# Nanobody replacements against a Shewanella Hpt domain

The target is the Hpt domain-containing protein of Shewanella indica.

Target sequence: MREQLLHELLNANEADLISLKSALKDGDEDKTKSIAHKIKGAAKIISATSIVKHCEQLEQAETLEEASVYLVTLSNSLEHLAGDIRSYLSSKKKEQMDFAI

Starting nanobody, numbered sequentially along the chain: QVKLEESGGGLVQAGRSLRLSCAASEHTSDILLLGWFRQAPGKERESVAVIDLRRGSTSYADSVKGRFTISRDNAKKTLYLQMNSLKPEDTAVYYCAALYLDSPYGNSWGQGTQVTVSS

Folding the sequences together gives this model.
């Protein structure tokens, strides 16, 4: 997988999570589900199955209260994914520096 | 960011009750959601109960509806979970969590408190 894709994913997930929280705050169920669908699509590309599951739960939520539960779970999963991606990118940067000796 | 500290866990017989507390130190007014989560050994962390601080509405996992009650004392900055009719299946580490509006991440989590329900 190219490092550029991972950097783009980090940025997109961050922006989408901010938008998702705002949509929930505003009570906008359609926008909440639309953003969850977008995050799900990107998560499938990298086989982040836990995030796909949480996005599906959010999309299937019948009420804002139910969506709130899944938003917290999704937010936690995205934070962990971001940490994993950043760790991977950091290790690749170290390998490149080691080769430059 | 708020510091969260859970208390009130312990060993209890099935059918009995426990009340968990989550003390918040200092926090901003931008918390969107406040709630209780639990993680049993070998399982994913799952939501138990959530309160939407702006609407005052609550949501519960199906497995705890009618048995658990989330509440908040705004003056004491404390979140509670009243757990009645406890079952062995409720055995887990319980965490309180705060979800912030103005951060992409930045959920605050406590260290957790163990609840063990014996048969």

All structures and binding changes here are computed predictions, and none has been confirmed by measurement.

## Contacts from CDR3 and CDR2

Problem 1. Might replacing binder leucine 99 with aspartate, in CDR3, be expected to weaken binding?

Solution. Yes, poorer binding is expected than for the template, the best design so far. Leu99 rests against target Lys21, Leu71 and Val72, whereas the variant cannot be placed reliably. In this setting, a charge probably substitutes poorly for those nonpolar contacts. The template stays.

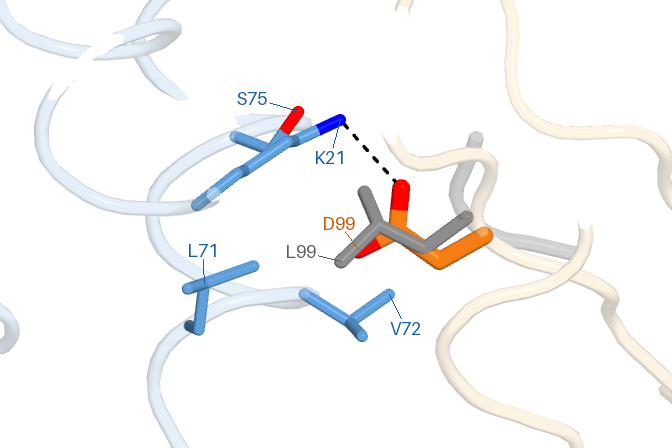
Leucine 99 (old, gray) to aspartate (new, orange), with target Lys21, Leu71, Val72 and Ser75 in blue. Only one of the repeated predictions is pictured each time, with dashes for its possible hydrogen bonds; the text goes by what most predictions agree on, which may be fewer bonds.

Problem 2. Would serine 57 to arginine, in the binder's CDR2, be predicted to mature affinity?

Solution. No, predicted affinity stays about flat. Serine already touches target Glu65, and arginine adds a salt bridge to it. The cost of stripping water from both charges may cancel the gain. The template keeps serine.

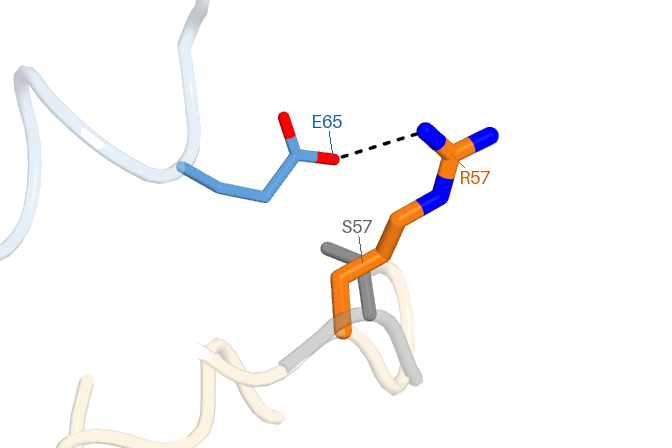
Serine 57 to arginine, with target Glu65.

## Along the CDR3 loop

Problem 3. How does binder glycine 106 to isoleucine affect computed affinity?

Solution. Computed affinity increases. Glycine only grazes target Glu79, while Ile106 forms a backbone hydrogen bond with it. Binder Phe37, Ser47 and Val50 gain contacts with target Asn76, Thr73 and Ser68, respectively. Meanwhile, binder Leu99 leaves target Leu71, and binder Asn107 loses its hydrogen bond to target Ser75. The branched side chain may restrain the loop and settle the nanobody differently. This variant becomes the template.

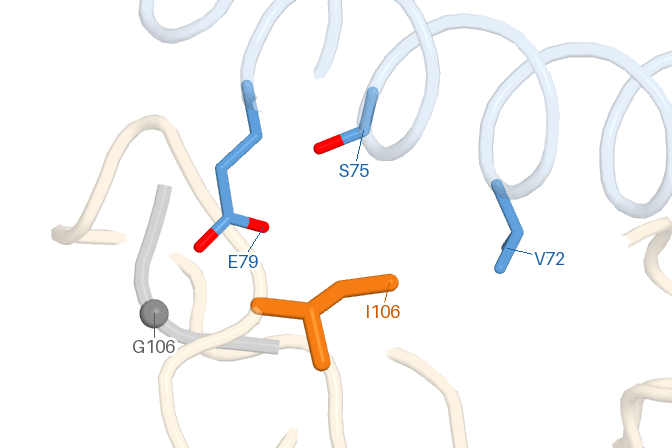
Glycine 106 to isoleucine, with target Val72, Ser75 and Glu79.

Problem 4. Does binder proline 104 to arginine improve predicted recognition of the target?

Solution. No, predicted recognition worsens sharply. Pro104 nestles against target Glu14, Leu17 and Ile18, with backbone hydrogen bonds to target Lys21 and Ser75. The variant has no dependable binding position, perhaps because arginine lacks proline's compact, loop-shaping ring. Proline stays.

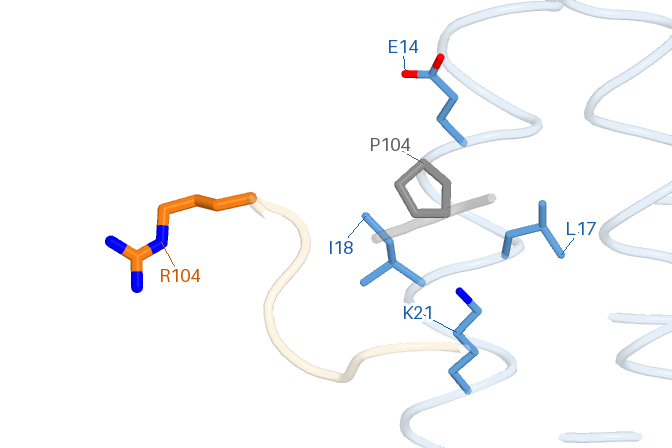
Proline 104 to arginine, with the variant laid onto the earlier pose beside target Glu14, Leu17, Ile18 and Lys21.

Problem 5. Might the binder's tyrosine 105 to valine variant be expected to bind more poorly?

Solution. Yes, weaker binding is expected. Tyr105 spans target Glu14, Leu17, Leu78, Glu79 and Ala82, but valine merely brushes target Lys21. Neighboring binder Pro104 also loses target Leu17 and its backbone hydrogen bonds. Valine seems too small to cover this patch and is dropped.

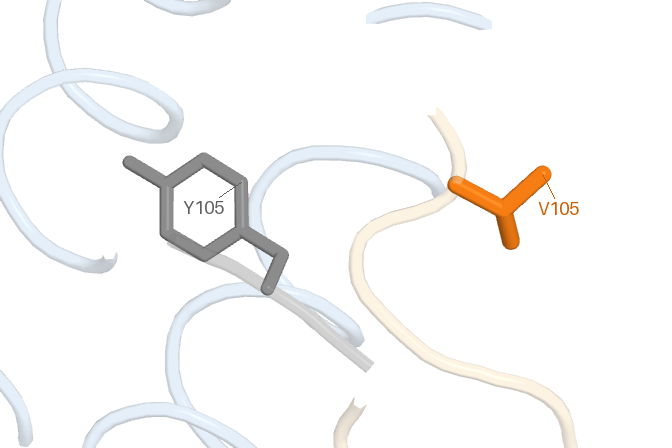
Tyrosine 105 to valine, with the old binder laid onto the new pose and no target residue near enough to draw.

Problem 6. Would binder isoleucine 106 to glutamine count as affinity-maturing in the model?

Solution. No, it erodes modelled affinity. The backbone bond to target Glu79 disappears, and glutamine finds no lasting partner. Binder Glu44 and Ser59 also lose hydrogen bonds to target Ser77 and Glu66, respectively. Like glycine, glutamine lacks branching next to the backbone and may hold the loop less firmly. Isoleucine remains.

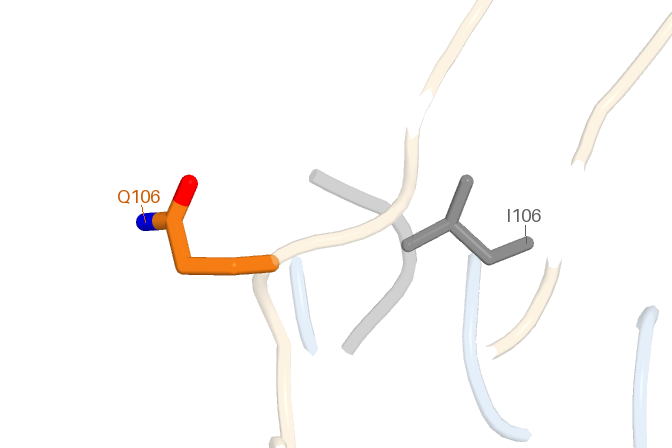
Isoleucine 106 to glutamine, with the old binder laid onto the new pose and no target residue near enough to draw.

## Contacts from CDR1 and CDR3

Problem 7. What is the predicted effect of leucine 33 to proline, in the binder's CDR1?

Solution. Predicted affinity decreases greatly. Leu33 lies against target Leu24, Ser68 and Val72, and the proline variant yields no trustworthy complex. Proline has a shorter reach and no backbone NH, so it may both shed contacts and distort the loop. The template is unchanged.

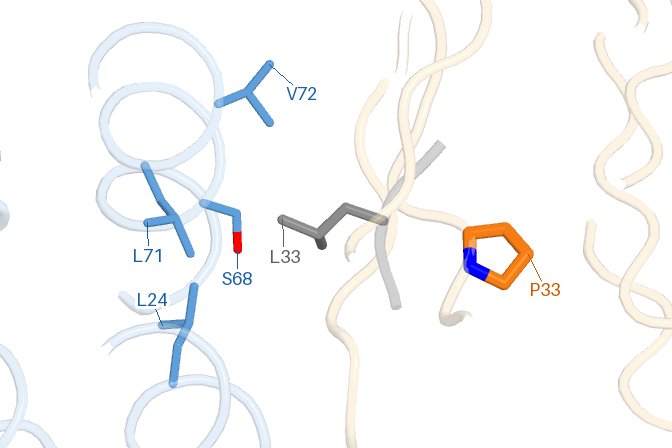
Leucine 33 to proline, with target Leu24, Ser68, Leu71 and Val72.

Problem 8. Does binder tyrosine 105 to tryptophan confer better recognition in the model?

Solution. No; modelled recognition is essentially unaffected. Tryptophan covers the same target residues as tyrosine, although binder Pro104 loses its backbone bond to target Lys21. Either broad aromatic ring apparently suits the patch. The template keeps tyrosine.

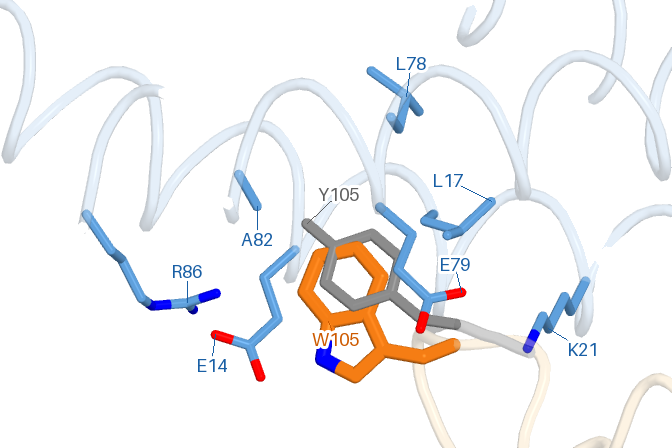
Tyrosine 105 to tryptophan, with target Glu14, Leu17, Lys21, Leu78, Glu79, Ala82 and Arg86.

Problem 9. Might binder proline 104 to phenylalanine be expected to weaken binding?

Solution. Yes, much poorer binding is expected. Proline's fit against target Glu14, Leu17 and Ile18 gives way to an uncertain placement. Since nonpolar phenylalanine fares as badly as charged arginine, proline's size and backbone geometry probably matter most. Proline is retained.

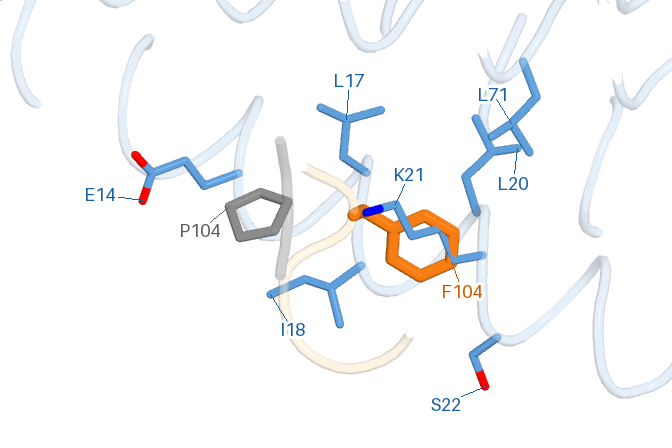
Proline 104 to phenylalanine, with the variant laid onto the earlier pose beside target Glu14, Leu17, Ile18, Leu20, Lys21, Ser22 and Leu71.

Problem 10. Would binder leucine 99 to aspartate be predicted to mature the affinity of the present template?

Solution. Yes, it matures predicted affinity. Leu99 now touches only target Lys21, whereas aspartate forms a salt bridge with that lysine and also meets target Val72. Binder Arg45 gains a backbone hydrogen bond to target Asn76, and binder Ile106 reaches target Val72.

The same replacement lost ground in round 1, and the templates differ only at position 106. With Ile106 present, leucine plausibly has less nonpolar contact to lose, and aspartate is better placed to pair with the lysine. Asp99 joins the template.

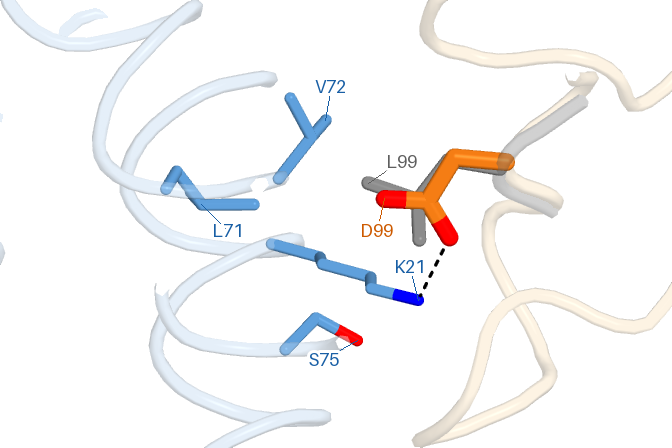
Leucine 99 to aspartate, with target Lys21, Leu71, Val72 and Ser75.

Problem 11. How does leucine 32 to threonine, in the binder's CDR1, affect computed affinity?

Solution. Computed affinity falls steeply. Leu32 leans on target Lys21, but no convincing complex emerges with threonine. A short, polar side chain probably covers the lysine's hydrocarbon stem poorly. Threonine is discarded.

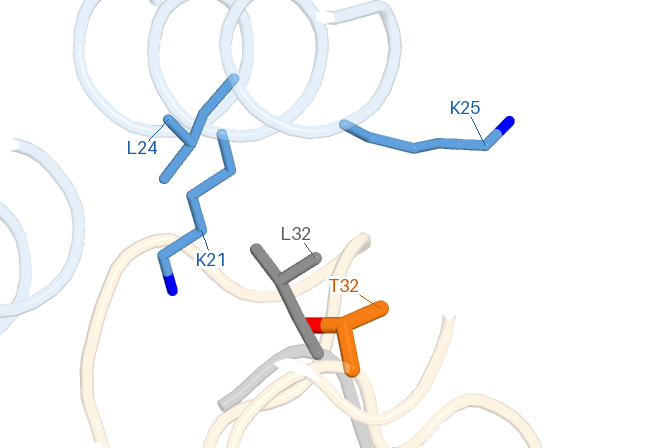
Leucine 32 to threonine, with target Lys21, Leu24 and Lys25.

Problem 12. Does binder leucine 32 to phenylalanine improve predicted recognition?

Solution. Yes, predicted recognition improves. Phenylalanine keeps target Lys21 and extends to target Leu24 and Lys25. The broader nonpolar surface seems to outweigh binder Leu33 losing target Leu24 and binder Val50 losing target Ser68 and Val72. Phe32 enters the template.

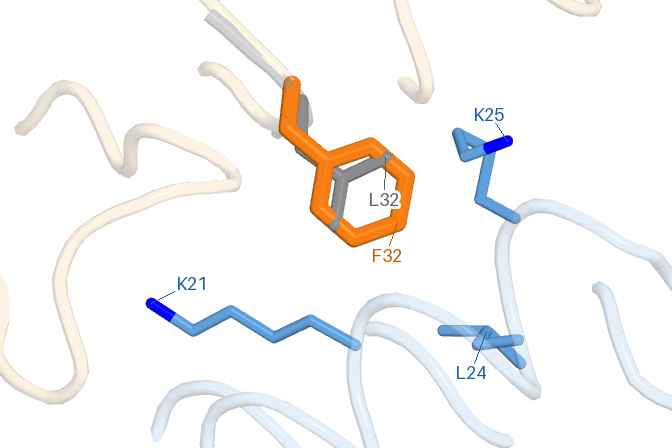
Leucine 32 to phenylalanine, with target Lys21, Leu24 and Lys25.

## The CDR3 tip and CDR2

Problem 13. Might binder tyrosine 105 to asparagine be expected to weaken binding?

Solution. Yes, far weaker binding is expected. Asparagine keeps target Glu79 but gives up Glu14, Leu17 and Leu78, and binder Pro104 loses its hold on target Leu17 and Lys21. New hydrogen bonds elsewhere apparently cannot make up for uncovering the leucines. Tyrosine stays.

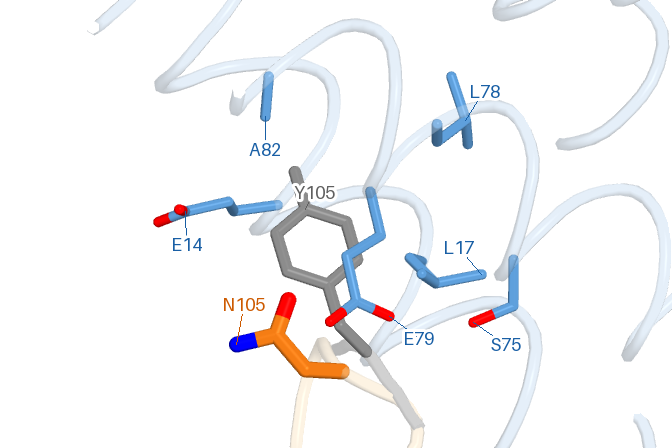
Tyrosine 105 to asparagine, with target Glu14, Leu17, Ser75, Leu78, Glu79 and Ala82.

Problem 14. Would serine 103 to threonine, in the binder's CDR3, be predicted to mature affinity?

Solution. No, predicted affinity stays about level. Both residues hydrogen-bond to target Lys21 through the backbone, so the extra methyl group probably matters little. The template keeps serine.

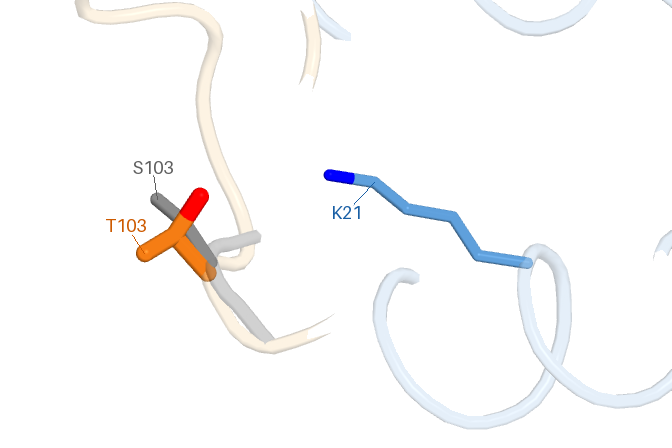
Serine 103 to threonine, with target Lys21.

Problem 15. What does binder tyrosine 105 to lysine do to modelled affinity?

Solution. Modelled affinity decreases. Lysine touches target Glu79 without forming a salt bridge and loses target Glu14, Leu17 and Leu78. Binder Pro104 again sheds contacts. Despite the nearby glutamates, this patch seems to favor an aromatic face over a positive charge. Lysine is dropped.

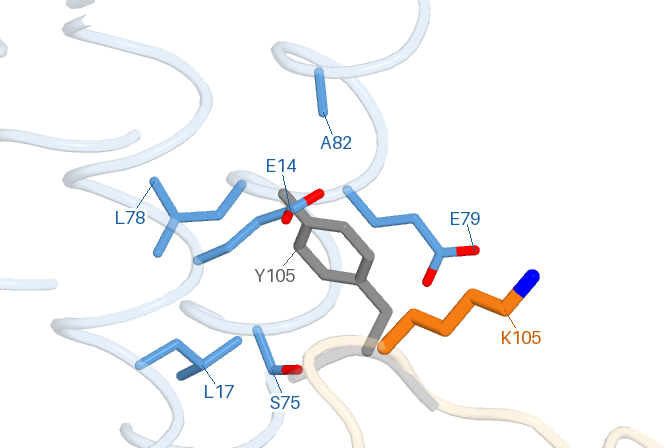
Tyrosine 105 to lysine, with target Glu14, Leu17, Ser75, Leu78, Glu79 and Ala82.

Problem 16. Does arginine 54 to glycine, in the binder's CDR2, improve predicted recognition?

Solution. No; predicted recognition barely changes. Arginine lies against target Lys25, while glycine makes no persistent contact. That contact may be worth little because it brings like charges together. The template keeps arginine.

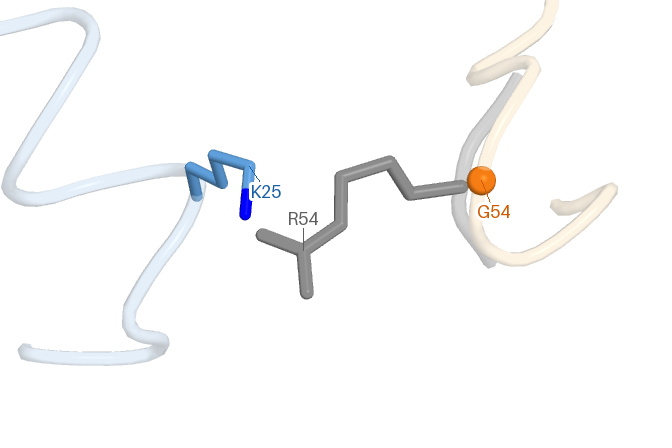
Arginine 54 to glycine, with target Lys25.

Problem 17. Might binder serine 103 to aspartate be expected to weaken binding?

Solution. No; binding should be similar. The backbone bond to target Lys21 survives and no salt bridge appears, again suggesting that this side chain contributes little. Serine remains.

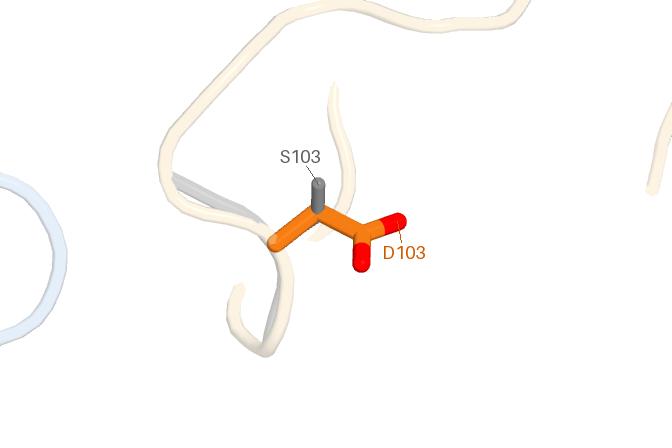
Serine 103 to aspartate, with no target residue near enough to draw.

## The whole interface

The best design carries glycine 106 to isoleucine, leucine 99 to aspartate and leucine 32 to phenylalanine. It is predicted to bind far better than the starting nanobody, with a confidently modelled interface.

Best design: QVKLEESGGGLVQAGRSLRLSCAASEHTSDIFLLGWFRQAPGKERESVAVIDLRRGSTSYADSVKGRFTISRDNAKKTLYLQMNSLKPEDTAVYYCAADYLDSPYINSWGQGTQVTVSS

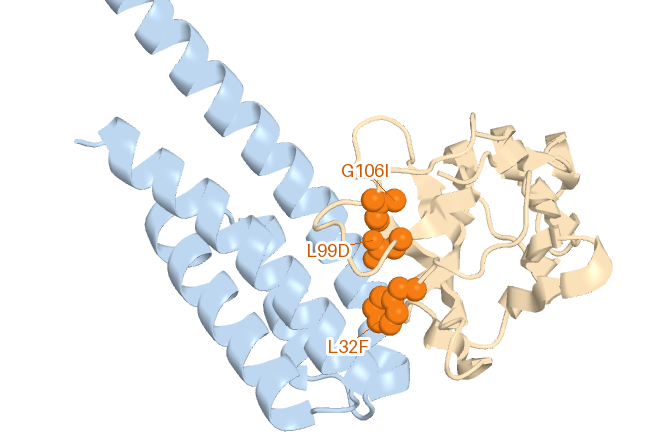
The final complex, with the target pale blue, the binder pale orange and the side chains that differ from the start as orange spheres.

The predictions favor a binder that surrounds target Lys21, with an aromatic ring at position 32, backbone hydrogen bonds from CDR3 and aspartate at 99. That aspartate is favored only alongside isoleucine at 106, which ends up against target Val72. The helical surface around target Leu17, Ile18 and Leu78 prefers proline at binder position 104 and tyrosine or tryptophan at 105. Binder Leu33 is worth keeping against target Ser68 and Val72, while binder positions 54, 57 and 103 tolerate the replacements tried.

The predictions disfavor threonine at binder position 32, proline at 33, bulky residues at 104, nonaromatic residues at 105, and glycine or glutamine at 106.